The binder, a nanobody of 122 residues, covered a patch of β-strands and a short helical turn on the DUF3168 domain-containing protein of Caldiarchaeum subterraneum. This surface mixed aliphatic and aromatic side chains with a few charged ones.

Target sequence: MTWLTSLVEQLVQTIRGEAGIPVYVGWRPATTLPMATLQIRNCEITPLDLSANIHLITADVQIDFWHSSAKACDETVEKTLAALEQARGSLGIFFLGVEGLADVGDEKAFRKMLLLRLKTVK

Starting nanobody sequence: QVQLQESGGGLVQPGGSLRLSCSASGSIFSILIMGWYRQALGKQRELVANITLDGSTKYIDSVKGRFTISRDNAKNMVYLQMNSLKPEDTAVYFCNAVLAVNPDGDDLSSYWGQGTQVTVSS

The predicted pose of the binder on its target:
């Protein structure tokens, strides 16, 4: 699925560029601050036009943020959401919704978990 | 309600060019895909080219290198530049859009224009 890999790379690049923090694909323990991880939790693929090989993609994306303070985490989440909204056209995302945002206990840092649902056509 | 209106068809000699236009109007949140299909006499309607929200394009093999699809998102317009036309390109050309009327993105609908005749004949 080259389109899924491309979407993930574009999301990572957008977040890195605008939030200015390291972003890794897949969960990993936080070893430096700040950082984020991005995971695809679920991906539903629905045919829209089989003759043109066009599909609706509904993806649930989890982004975890680790930072030195709760305020800095919140600011990073806010920057990330703003960056994704600005990039919707170039990413081909016609729907972007926040499914959840939660503080998560962590011994080393302040951690926020952001759950997004996005819809695109590939 | 959404309406699609094609223009730009006509009679042209082999090797000639035409530019088709399609405008979409009405209650539209986002146009995900706009495209052109054609139907020759006695044949089934076939995809010619489409263009997605992010600008990605697809063409059937028989028109690659000769036809160019483009869109103007601000005007809800799609264009098909047809160069090096052949008698085999003779057909009624239909504009198609797959779009969302609502911001929630849950219900997508496909809309069609009435078609414009393209005839390639000496």
């Amino acid at each position: 699925m080259t389109w899924l890999t491309s979407l993930v790379e574009q999301l990572v690049q957008t977040i890195r560029g605008e939030a200015g923090i390291p972003v890794y694909v897949g969960w990993r323990p936080a070893t430096t601050l700040p950082m984020a991880t991005l995971q695809i939790r679920n991906c539903e693929i629905t045919p829209l036009d089989l003759s043109a090989n066009i599909h609706l993609i509904t993806a649930d994306v989890q982004i975890d943020f680790w930072h030195s303070s709760a305020k800095a985490c919140d600011e990073t989440v806010e920057k990330t959401l703003a960056a994704l909204e600005q990039a919707r056209g170039s990413l081909g995302i016609f729907f972007l919704g926040v499914e959840g945002l939660a503080d998560v206990g962590d011994e080393k840092a302040f951690r926020k978990m952001l759950l997004l649902r996005l819809k695109t056509v590939k | 309600q959404v309406q699609l209106q094609e223009s730009g068809g006509g009679l042209v000699q082999p090797g000639g060019s035409l530019r088709l236009s399609c405008s979409a109007s009405g209650s539209i949140f986002s146009i995900l895909i706009m495209g052109w299909y054609r139907q020759a006499l006695g044949k089934q309607r076939e995809l010619v080219a489409n263009i997605t929200l992010d600008g990605s394009t697809k063409y059937i093999d028989s028109v690659k290198g000769r036809f160019t699809i483009s869109r103007d998102n601000a005007k809800n317009m799609v264009y098909l530049q047809m160069n090096s036309l052949k008698p085999e390109d003779t057909a009624v050309y239909f504009c198609n859009a797959v779009l969302a009327v609502n911001p929630d993105g849950d219900d997508l609908s496909s809309y069609w224009g009435q078609g414009t005749q393209v005839t390639v004949s000496s």

Residues were numbered sequentially along each chain, without an antibody numbering scheme. At the start, all three binding loops (CDRs) met hydrophobic target residues, including Leu48, Ile54, Phe94 and Val121, while polar contacts reached the target's Asp49, Lys119 and Lys122. Each design made one or two swaps in the template, the best nanobody up to that point. All structures and outcomes were computed predictions, untested by experiment.

## Design 1: Asp104→Arg

In the model, Asp104→Arg appeared to leave the nanobody no better or worse at binding. The CDR3 aspartate had only grazed the target's Phe95 and Lys119. Arginine rested against Phe95 and made a backbone hydrogen bond to Lys119, but these contacts brought no clear gain, and the template stayed unchanged.

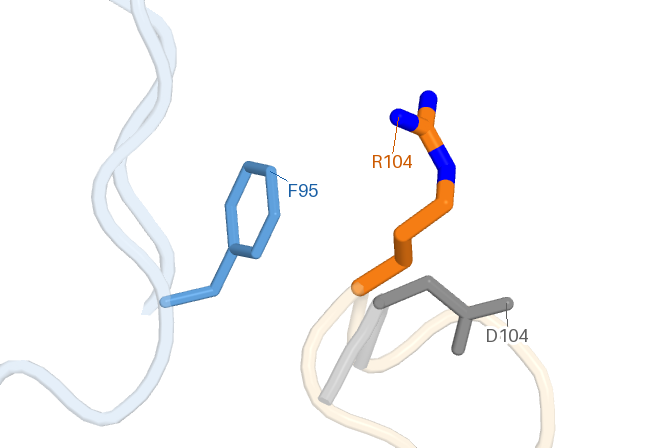
Asp104→Arg near target Phe95, with the old side chain in gray, the new one in orange and the target in blue. Here and below, any dashes link polar atoms that lie close in one sampled model; the description keeps to bonds found in a majority of the models.

## Design 2: Lys58→Gly/Leu108→Met

The binder bearing Lys58→Gly/Leu108→Met was predicted to stick less well than the template. Lys58 in CDR2 had hydrogen-bonded to the backbone of target Ala52, and Leu108 in CDR3 had lain against target Leu48, Leu56 and Phe94. The variant could not be placed reliably. Removing the lysine's donor group or exchanging leucine for a more flexible chain might have been responsible, and neither swap was kept.

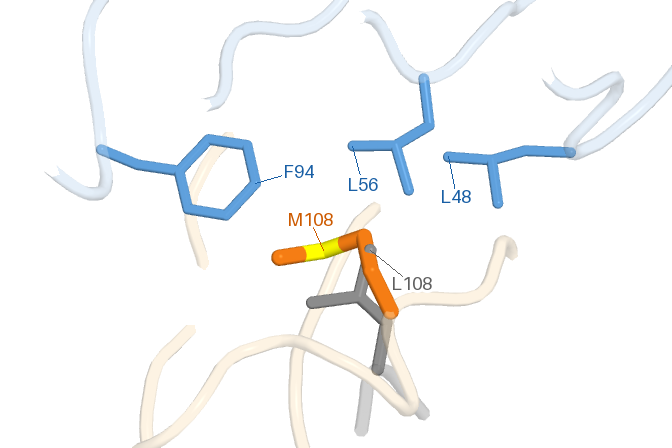
Leu108→Met beside target Leu48, Leu56 and Phe94.

## Design 3: Leu53→Thr/Pro103→Asn

The Leu53→Thr/Pro103→Asn change hurt predicted binding and was dropped. Leu53 in CDR2 had covered target Gly92 and Phe94, whereas Pro103 in CDR3 had scarcely reached target Phe95. No dependable structure emerged, but threonine offered less hydrophobic surface, and losing proline could have loosened the loop.

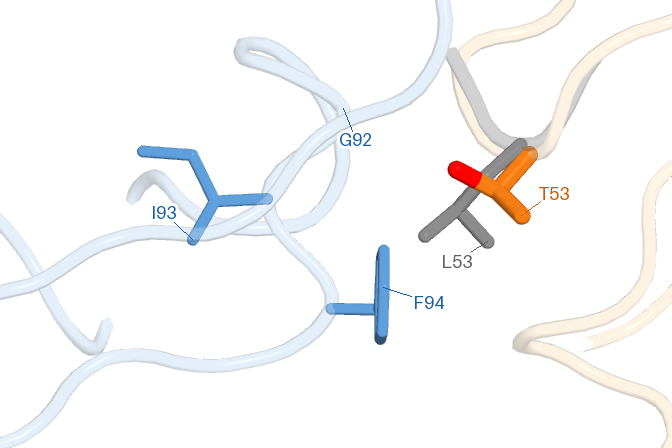
Leu53→Thr, superimposed on the template's pose, with target Gly92, Ile93 and Phe94.

## Design 4: Ser30→Trp/Asp104→Arg

The model suggested that Ser30→Trp/Asp104→Arg enhanced recognition of the target, and this design became the template. Ser30 in CDR1 had hardly touched target Phe94, whereas tryptophan laid its broad ring against it. Arg104 repeated its contacts from design 1 and added a salt bridge to target Glu99, although it lay near the like-charged target Arg117.

Elsewhere, binder Asn50 gained a hydrogen bond to target Asp49, binder Thr52 met target Ile54, and binder Ile33 left target Val121 for target Leu48, which binder Leu108 released. Since Arg104 alone had been neutral, tryptophan seemed to make the difference, by itself or together with the arginine.

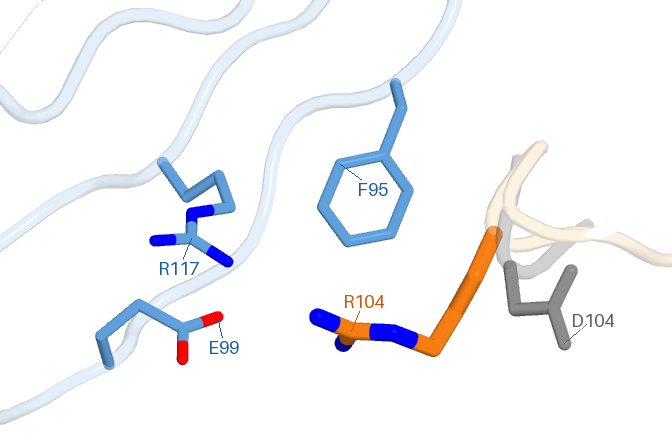
Asp104→Arg among target Phe95, Glu99 and Arg117.

## Design 5: Leu53→Phe

The predicted affinity with Leu53→Phe roughly equalled that of the template. Both side chains rested on target Phe94 from CDR2, suggesting that leucine already supplied the useful hydrophobic contact and a ring added little. Leucine stayed.

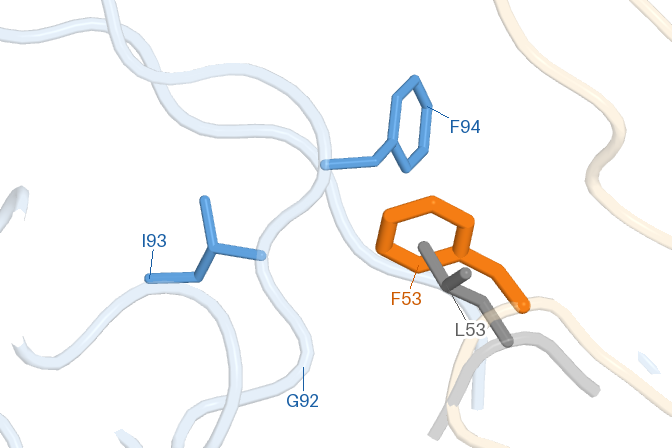
Leu53→Phe beside target Gly92, Ile93 and Phe94.

## Design 6: Lys58→Gly/Asp106→Lys

In the model, Lys58→Gly/Asp106→Lys appeared to weaken binding, and the pair was discarded. Binder Lys58 had lain along target Ala52 and Ile54 while hydrogen-bonding to the Ala52 backbone, and Asp106 in CDR3 had formed a salt bridge with target Lys119. The new arrangement was uncertain. Glycine presumably gave up the first set of contacts, while the charge reversal could have turned attraction into repulsion.

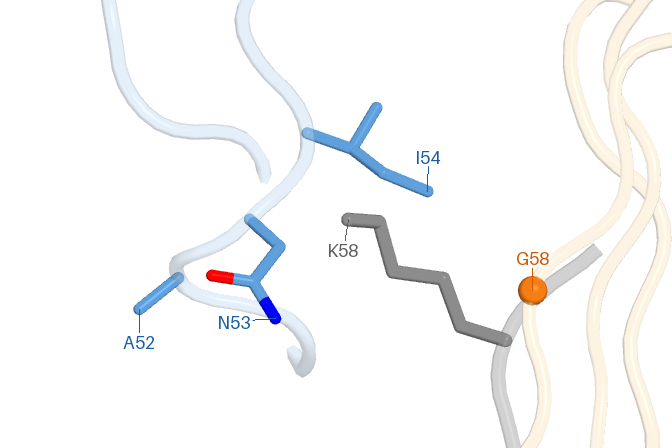
Lys58→Gly next to target Ala52, Asn53 and Ile54.

## Design 7: Arg104→Gln/Gly105→Arg

The binder carrying Arg104→Gln/Gly105→Arg was expected to hold the target less well than the template, which was retained. Arg104 had engaged target Phe95, Glu99 and Lys119, while its CDR3 neighbour Gly105 had brushed target Phe94 and Lys119. The model settled on no trustworthy pose. Neutral glutamine could not preserve the Glu99 salt bridge, and a bulky replacement for glycine might have strained the loop, but these effects could not be separated.

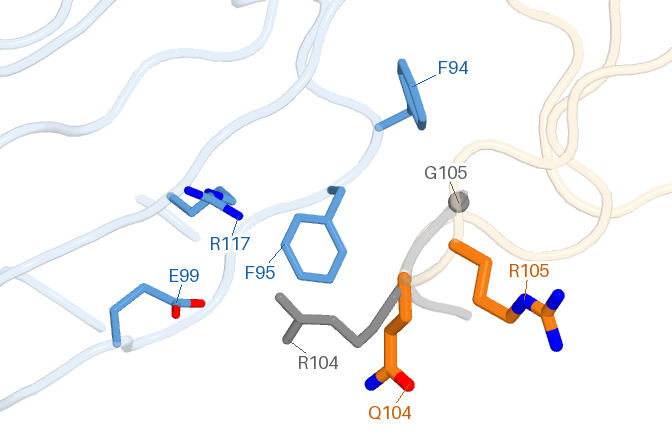
Arg104→Gln/Gly105→Arg with target Phe94, Phe95, Glu99 and Arg117.

## Design 8: Leu32→Tyr/Thr52→Ile

The Leu32→Tyr/Thr52→Ile change severely hurt predicted binding and was rejected. Leu32 in CDR1 had nestled against target Phe94 and Val121, and Thr52 in CDR2 against target Ile54 and Val121. Both swaps added bulk around the same valine, so crowding was plausible, though there was no reliable structure to show it.

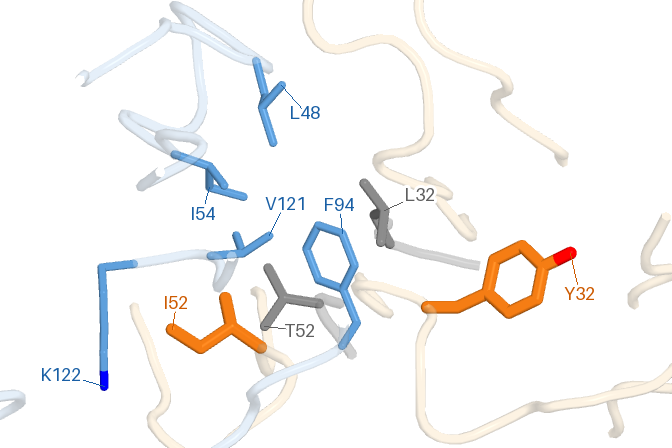
Leu32→Tyr/Thr52→Ile with target Leu48, Ile54, Phe94, Val121 and Lys122.

## Design 9: Lys58→Met/Gly105→Tyr

The model suggested that Lys58→Met/Gly105→Tyr hindered recognition, so the template stood. Methionine resembled the lysine's hydrocarbon stem, which had touched target Ala52 and Ile54, but its side chain could not donate a hydrogen bond to the Ala52 backbone. Tyrosine put a large ring where Gly105 had made only glancing contact. Either could have mattered, and the binding geometry remained unresolved.

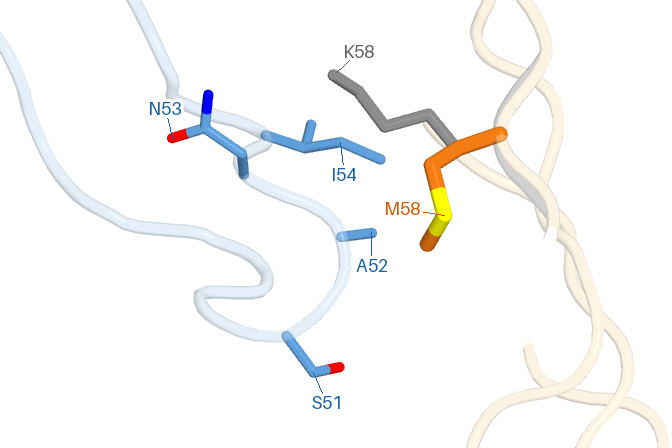
Lys58→Met, superimposed on the template's pose, with target Ser51, Ala52, Asn53 and Ile54.

## Design 10: Lys58→Gln

The computed affinity with Lys58→Gln about matched that of the template, which kept its lysine. Glutamine still touched target Ala52 and hydrogen-bonded to its backbone, although it no longer reached target Ile54, and binder Thr52 lost target Val121. A positive charge therefore seemed unnecessary here when another long hydrogen-bond donor took its place.

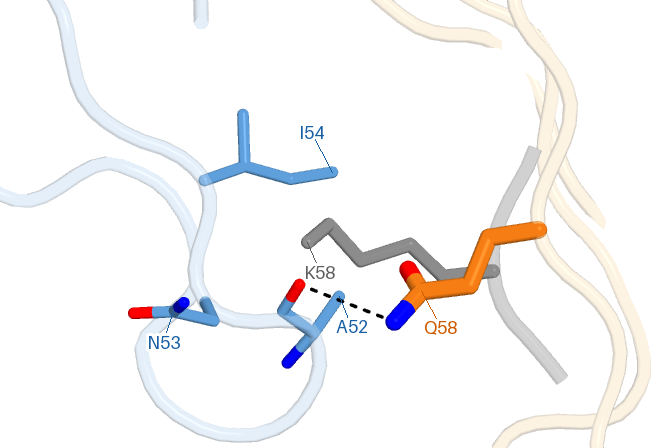
Lys58→Gln next to target Ala52, Asn53 and Ile54.

## Design 11: Leu32→Tyr

In the model, Leu32→Tyr appeared to leave the nanobody far worse at binding, and leucine was retained. Its contacts with target Phe94 and Val121 gave way to no well-defined complex, perhaps because a rigid, hydroxyl-tipped ring did not fit this hydrophobic space. This swap alone could account for the large loss in design 8, leaving the effect of Thr52→Ile unknown.

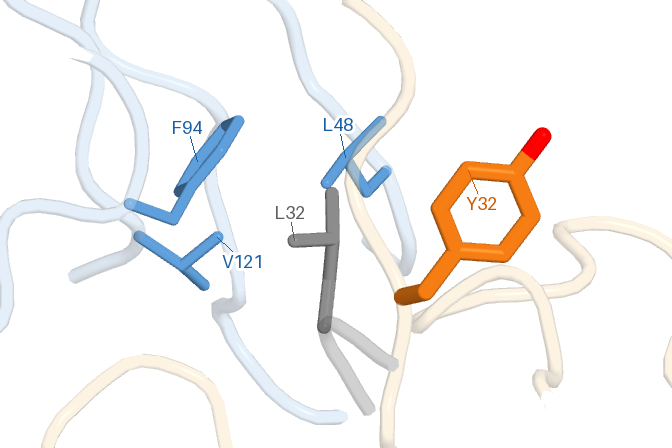
Leu32→Tyr among target Leu48, Phe94 and Val121.

## Design 12: Asp106→Tyr

The binder bearing Asp106→Tyr was predicted to stick less well than the template and was set aside. Tyrosine could not reproduce the aspartate's salt bridge with target Lys119. Without a credible pose, however, the lost charge could not be distinguished from a poor fit of the ring in CDR3.

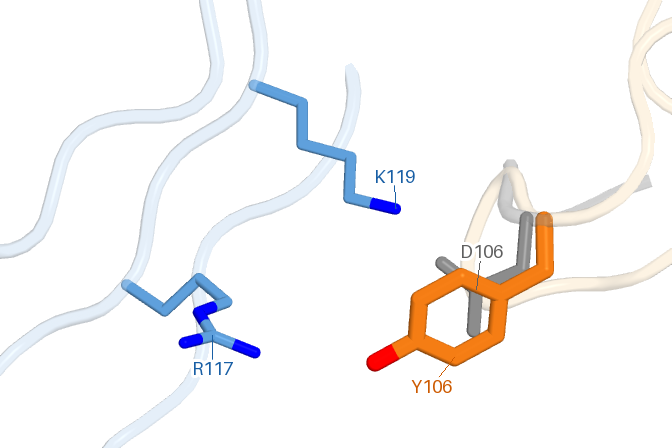
Asp106→Tyr near target Arg117 and Lys119.

## Design 13: Trp30→Ile

The Trp30→Ile change hurt modelled binding, so tryptophan stayed. Isoleucine still touched target Phe94, and binder Leu108 gained contacts with target Leu48 and Leu56. However, binder Ile33, Asn50 and Thr52 lost the contacts they had acquired in design 4. The large ring thus seemed to influence how the wider interface was seated, in a way that the smaller, branched isoleucine did not reproduce.

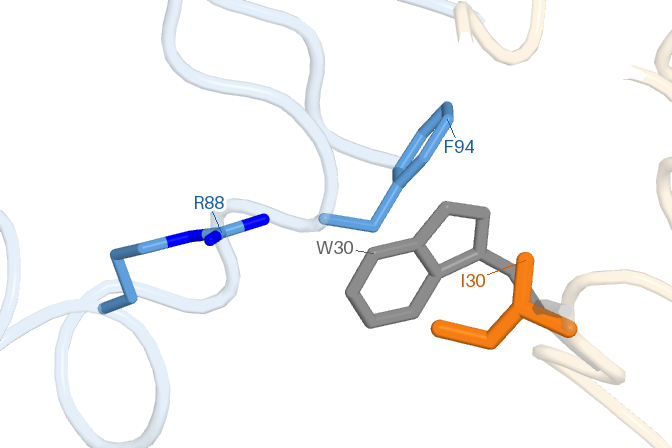
Trp30→Ile beside target Arg88 and Phe94.

## Design 14: Ile33→Val/Asn96→Arg

The model suggested that Ile33→Val/Asn96→Arg enhanced recognition, and both swaps entered the template. Asn96 in CDR3 had made no consistent contact, but the longer, positively charged arginine formed a salt bridge with target Asp49 and a hydrogen bond to the backbone of target Leu48. In CDR1, Ile33 had pressed on target Leu48 and Ile54, whereas valine only skimmed Ile54, and binder Val98 now met Leu48. Arginine was the likelier source of the gain, though neither swap was tried alone.

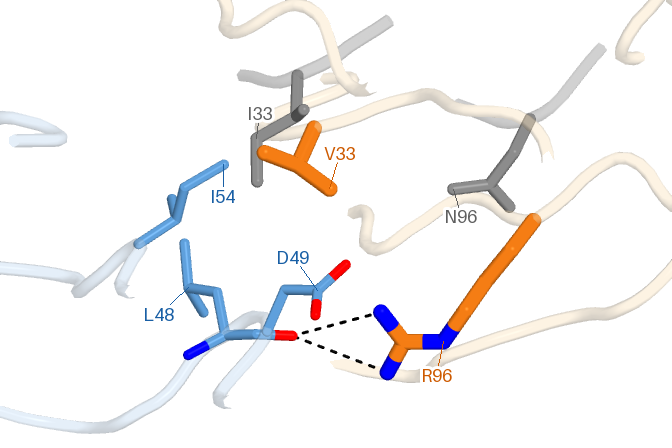
Ile33→Val/Asn96→Arg with target Leu48, Asp49 and Ile54.

## Design 15: Thr52→Val/Gly105→Tyr

The predicted affinity with Thr52→Val/Gly105→Tyr trailed that of the template, and neither swap was kept. Valine preserved the threonine's contact with target Val121 but lost target Ile54, while tyrosine forfeited the glycine's backbone hydrogen bond to target Lys119. Other binder residues gained contacts with target Gly92, Phe94 and Lys122 and lost some with target Leu48, Ser51 and Ala52. As in designs 7 and 9, replacing Gly105 might have disturbed the loop, but a second swap again clouded the inference.

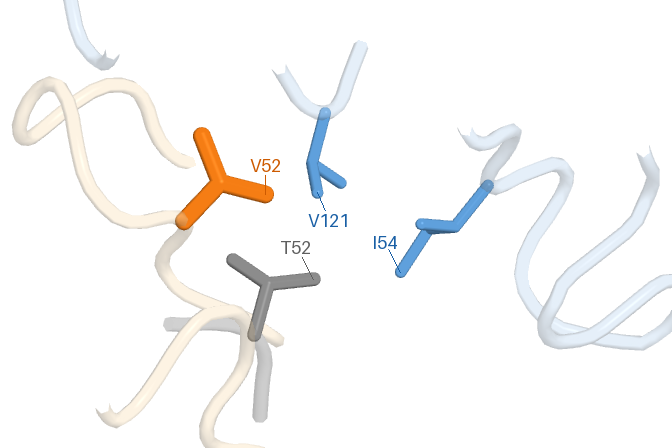
Thr52→Val beside target Ile54 and Val121.

## Design 16: Asn50→Met

In the model, Asn50→Met appeared to leave the nanobody better at binding, and it joined the template. At this CDR2 position, methionine gave up the asparagine's hydrogen bond to target Asp49 but stayed against target Ala52 and Ile54. The binder's framework Tyr37 also settled onto target Asp49 and Ser51. A flexible, nonpolar chain probably suited the alanine and isoleucine better than an amide did. The gain came even though binder Asp106 lost its salt bridge to target Lys119, suggesting that this bridge was dispensable here.

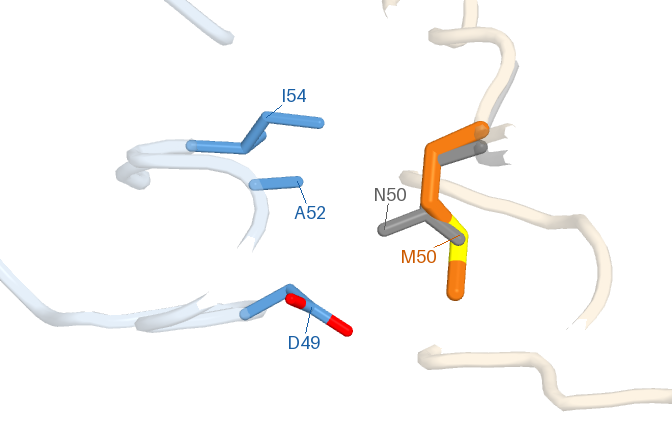
Asn50→Met among target Asp49, Ala52 and Ile54.

## Design 17: Thr52→Asn/Arg104→Asp

The binder bearing Thr52→Asn/Arg104→Asp was predicted to stick far less well than the template and was discarded. Asparagine exchanged the threonine's packing against target Ile54 and Val121 for a hydrogen bond to the Val121 backbone. Aspartate kept the contacts with target Phe95 and Lys119 but lost the salt bridge to target Glu99. Binder Gly105 lost its hydrogen bond to target Lys119, while binder Asp106 regained its bridge to that lysine. Poorer packing, the charge reversal or both could have caused the decline.

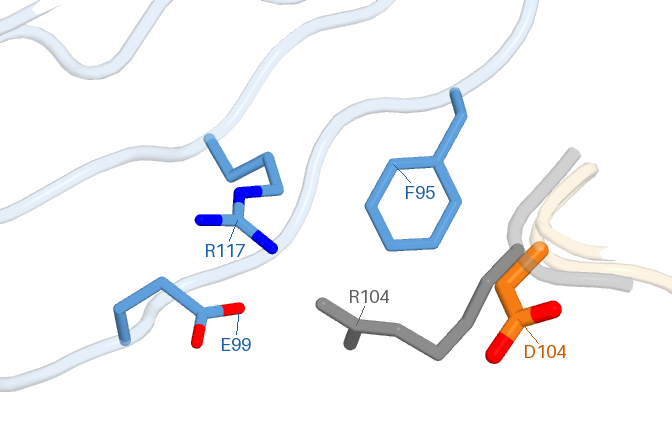
Arg104→Asp among target Phe95, Glu99 and Arg117.

## What the target wanted

Design 16 was the best overall, carrying Ser30→Trp/Ile33→Val/Asn50→Met/Asn96→Arg/Asp104→Arg. It was predicted to bind far better than the starting nanobody, and its interface was modelled with moderate confidence.

Final nanobody sequence: QVQLQESGGGLVQPGGSLRLSCSASGSIFWILVMGWYRQALGKQRELVAMITLDGSTKYIDSVKGRFTISRDNAKNMVYLQMNSLKPEDTAVYFCRAVLAVNPRGDDLSSYWGQGTQVTVSS

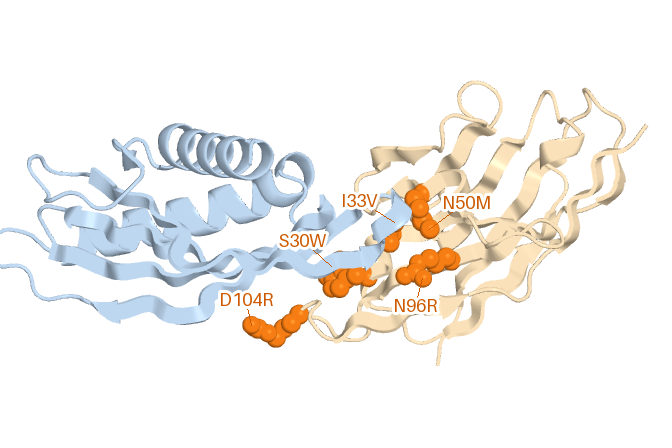
The whole final complex, with the target in pale blue, the binder in pale orange and side chains that differ from the start as orange spheres.

The predictions favored closely fitted nonpolar contacts over the target's Leu48, Ala52, Ile54, Phe94 and Val121. On the binder, this meant a large aromatic ring at position 30, leucine at 32, methionine at 50 and leucine or phenylalanine at 53, supported by compact Val33 and Thr52. Around these, the favored designs had binder Arg96 paired with target Asp49 and a long donor, lysine or glutamine, at binder position 58 for the backbone of target Ala52. Binder Arg104 reached target Glu99, although it had brought no predicted gain alone.

The clearest binder swaps to avoid were Leu32→Tyr above all, then Trp30→Ile and Asp106→Tyr. More tentatively, because the evidence came from paired swaps, the predictions favored keeping the binder's Thr52 and Arg104, preserving a side-chain donor at 58, and avoiding bulky replacements for Gly105.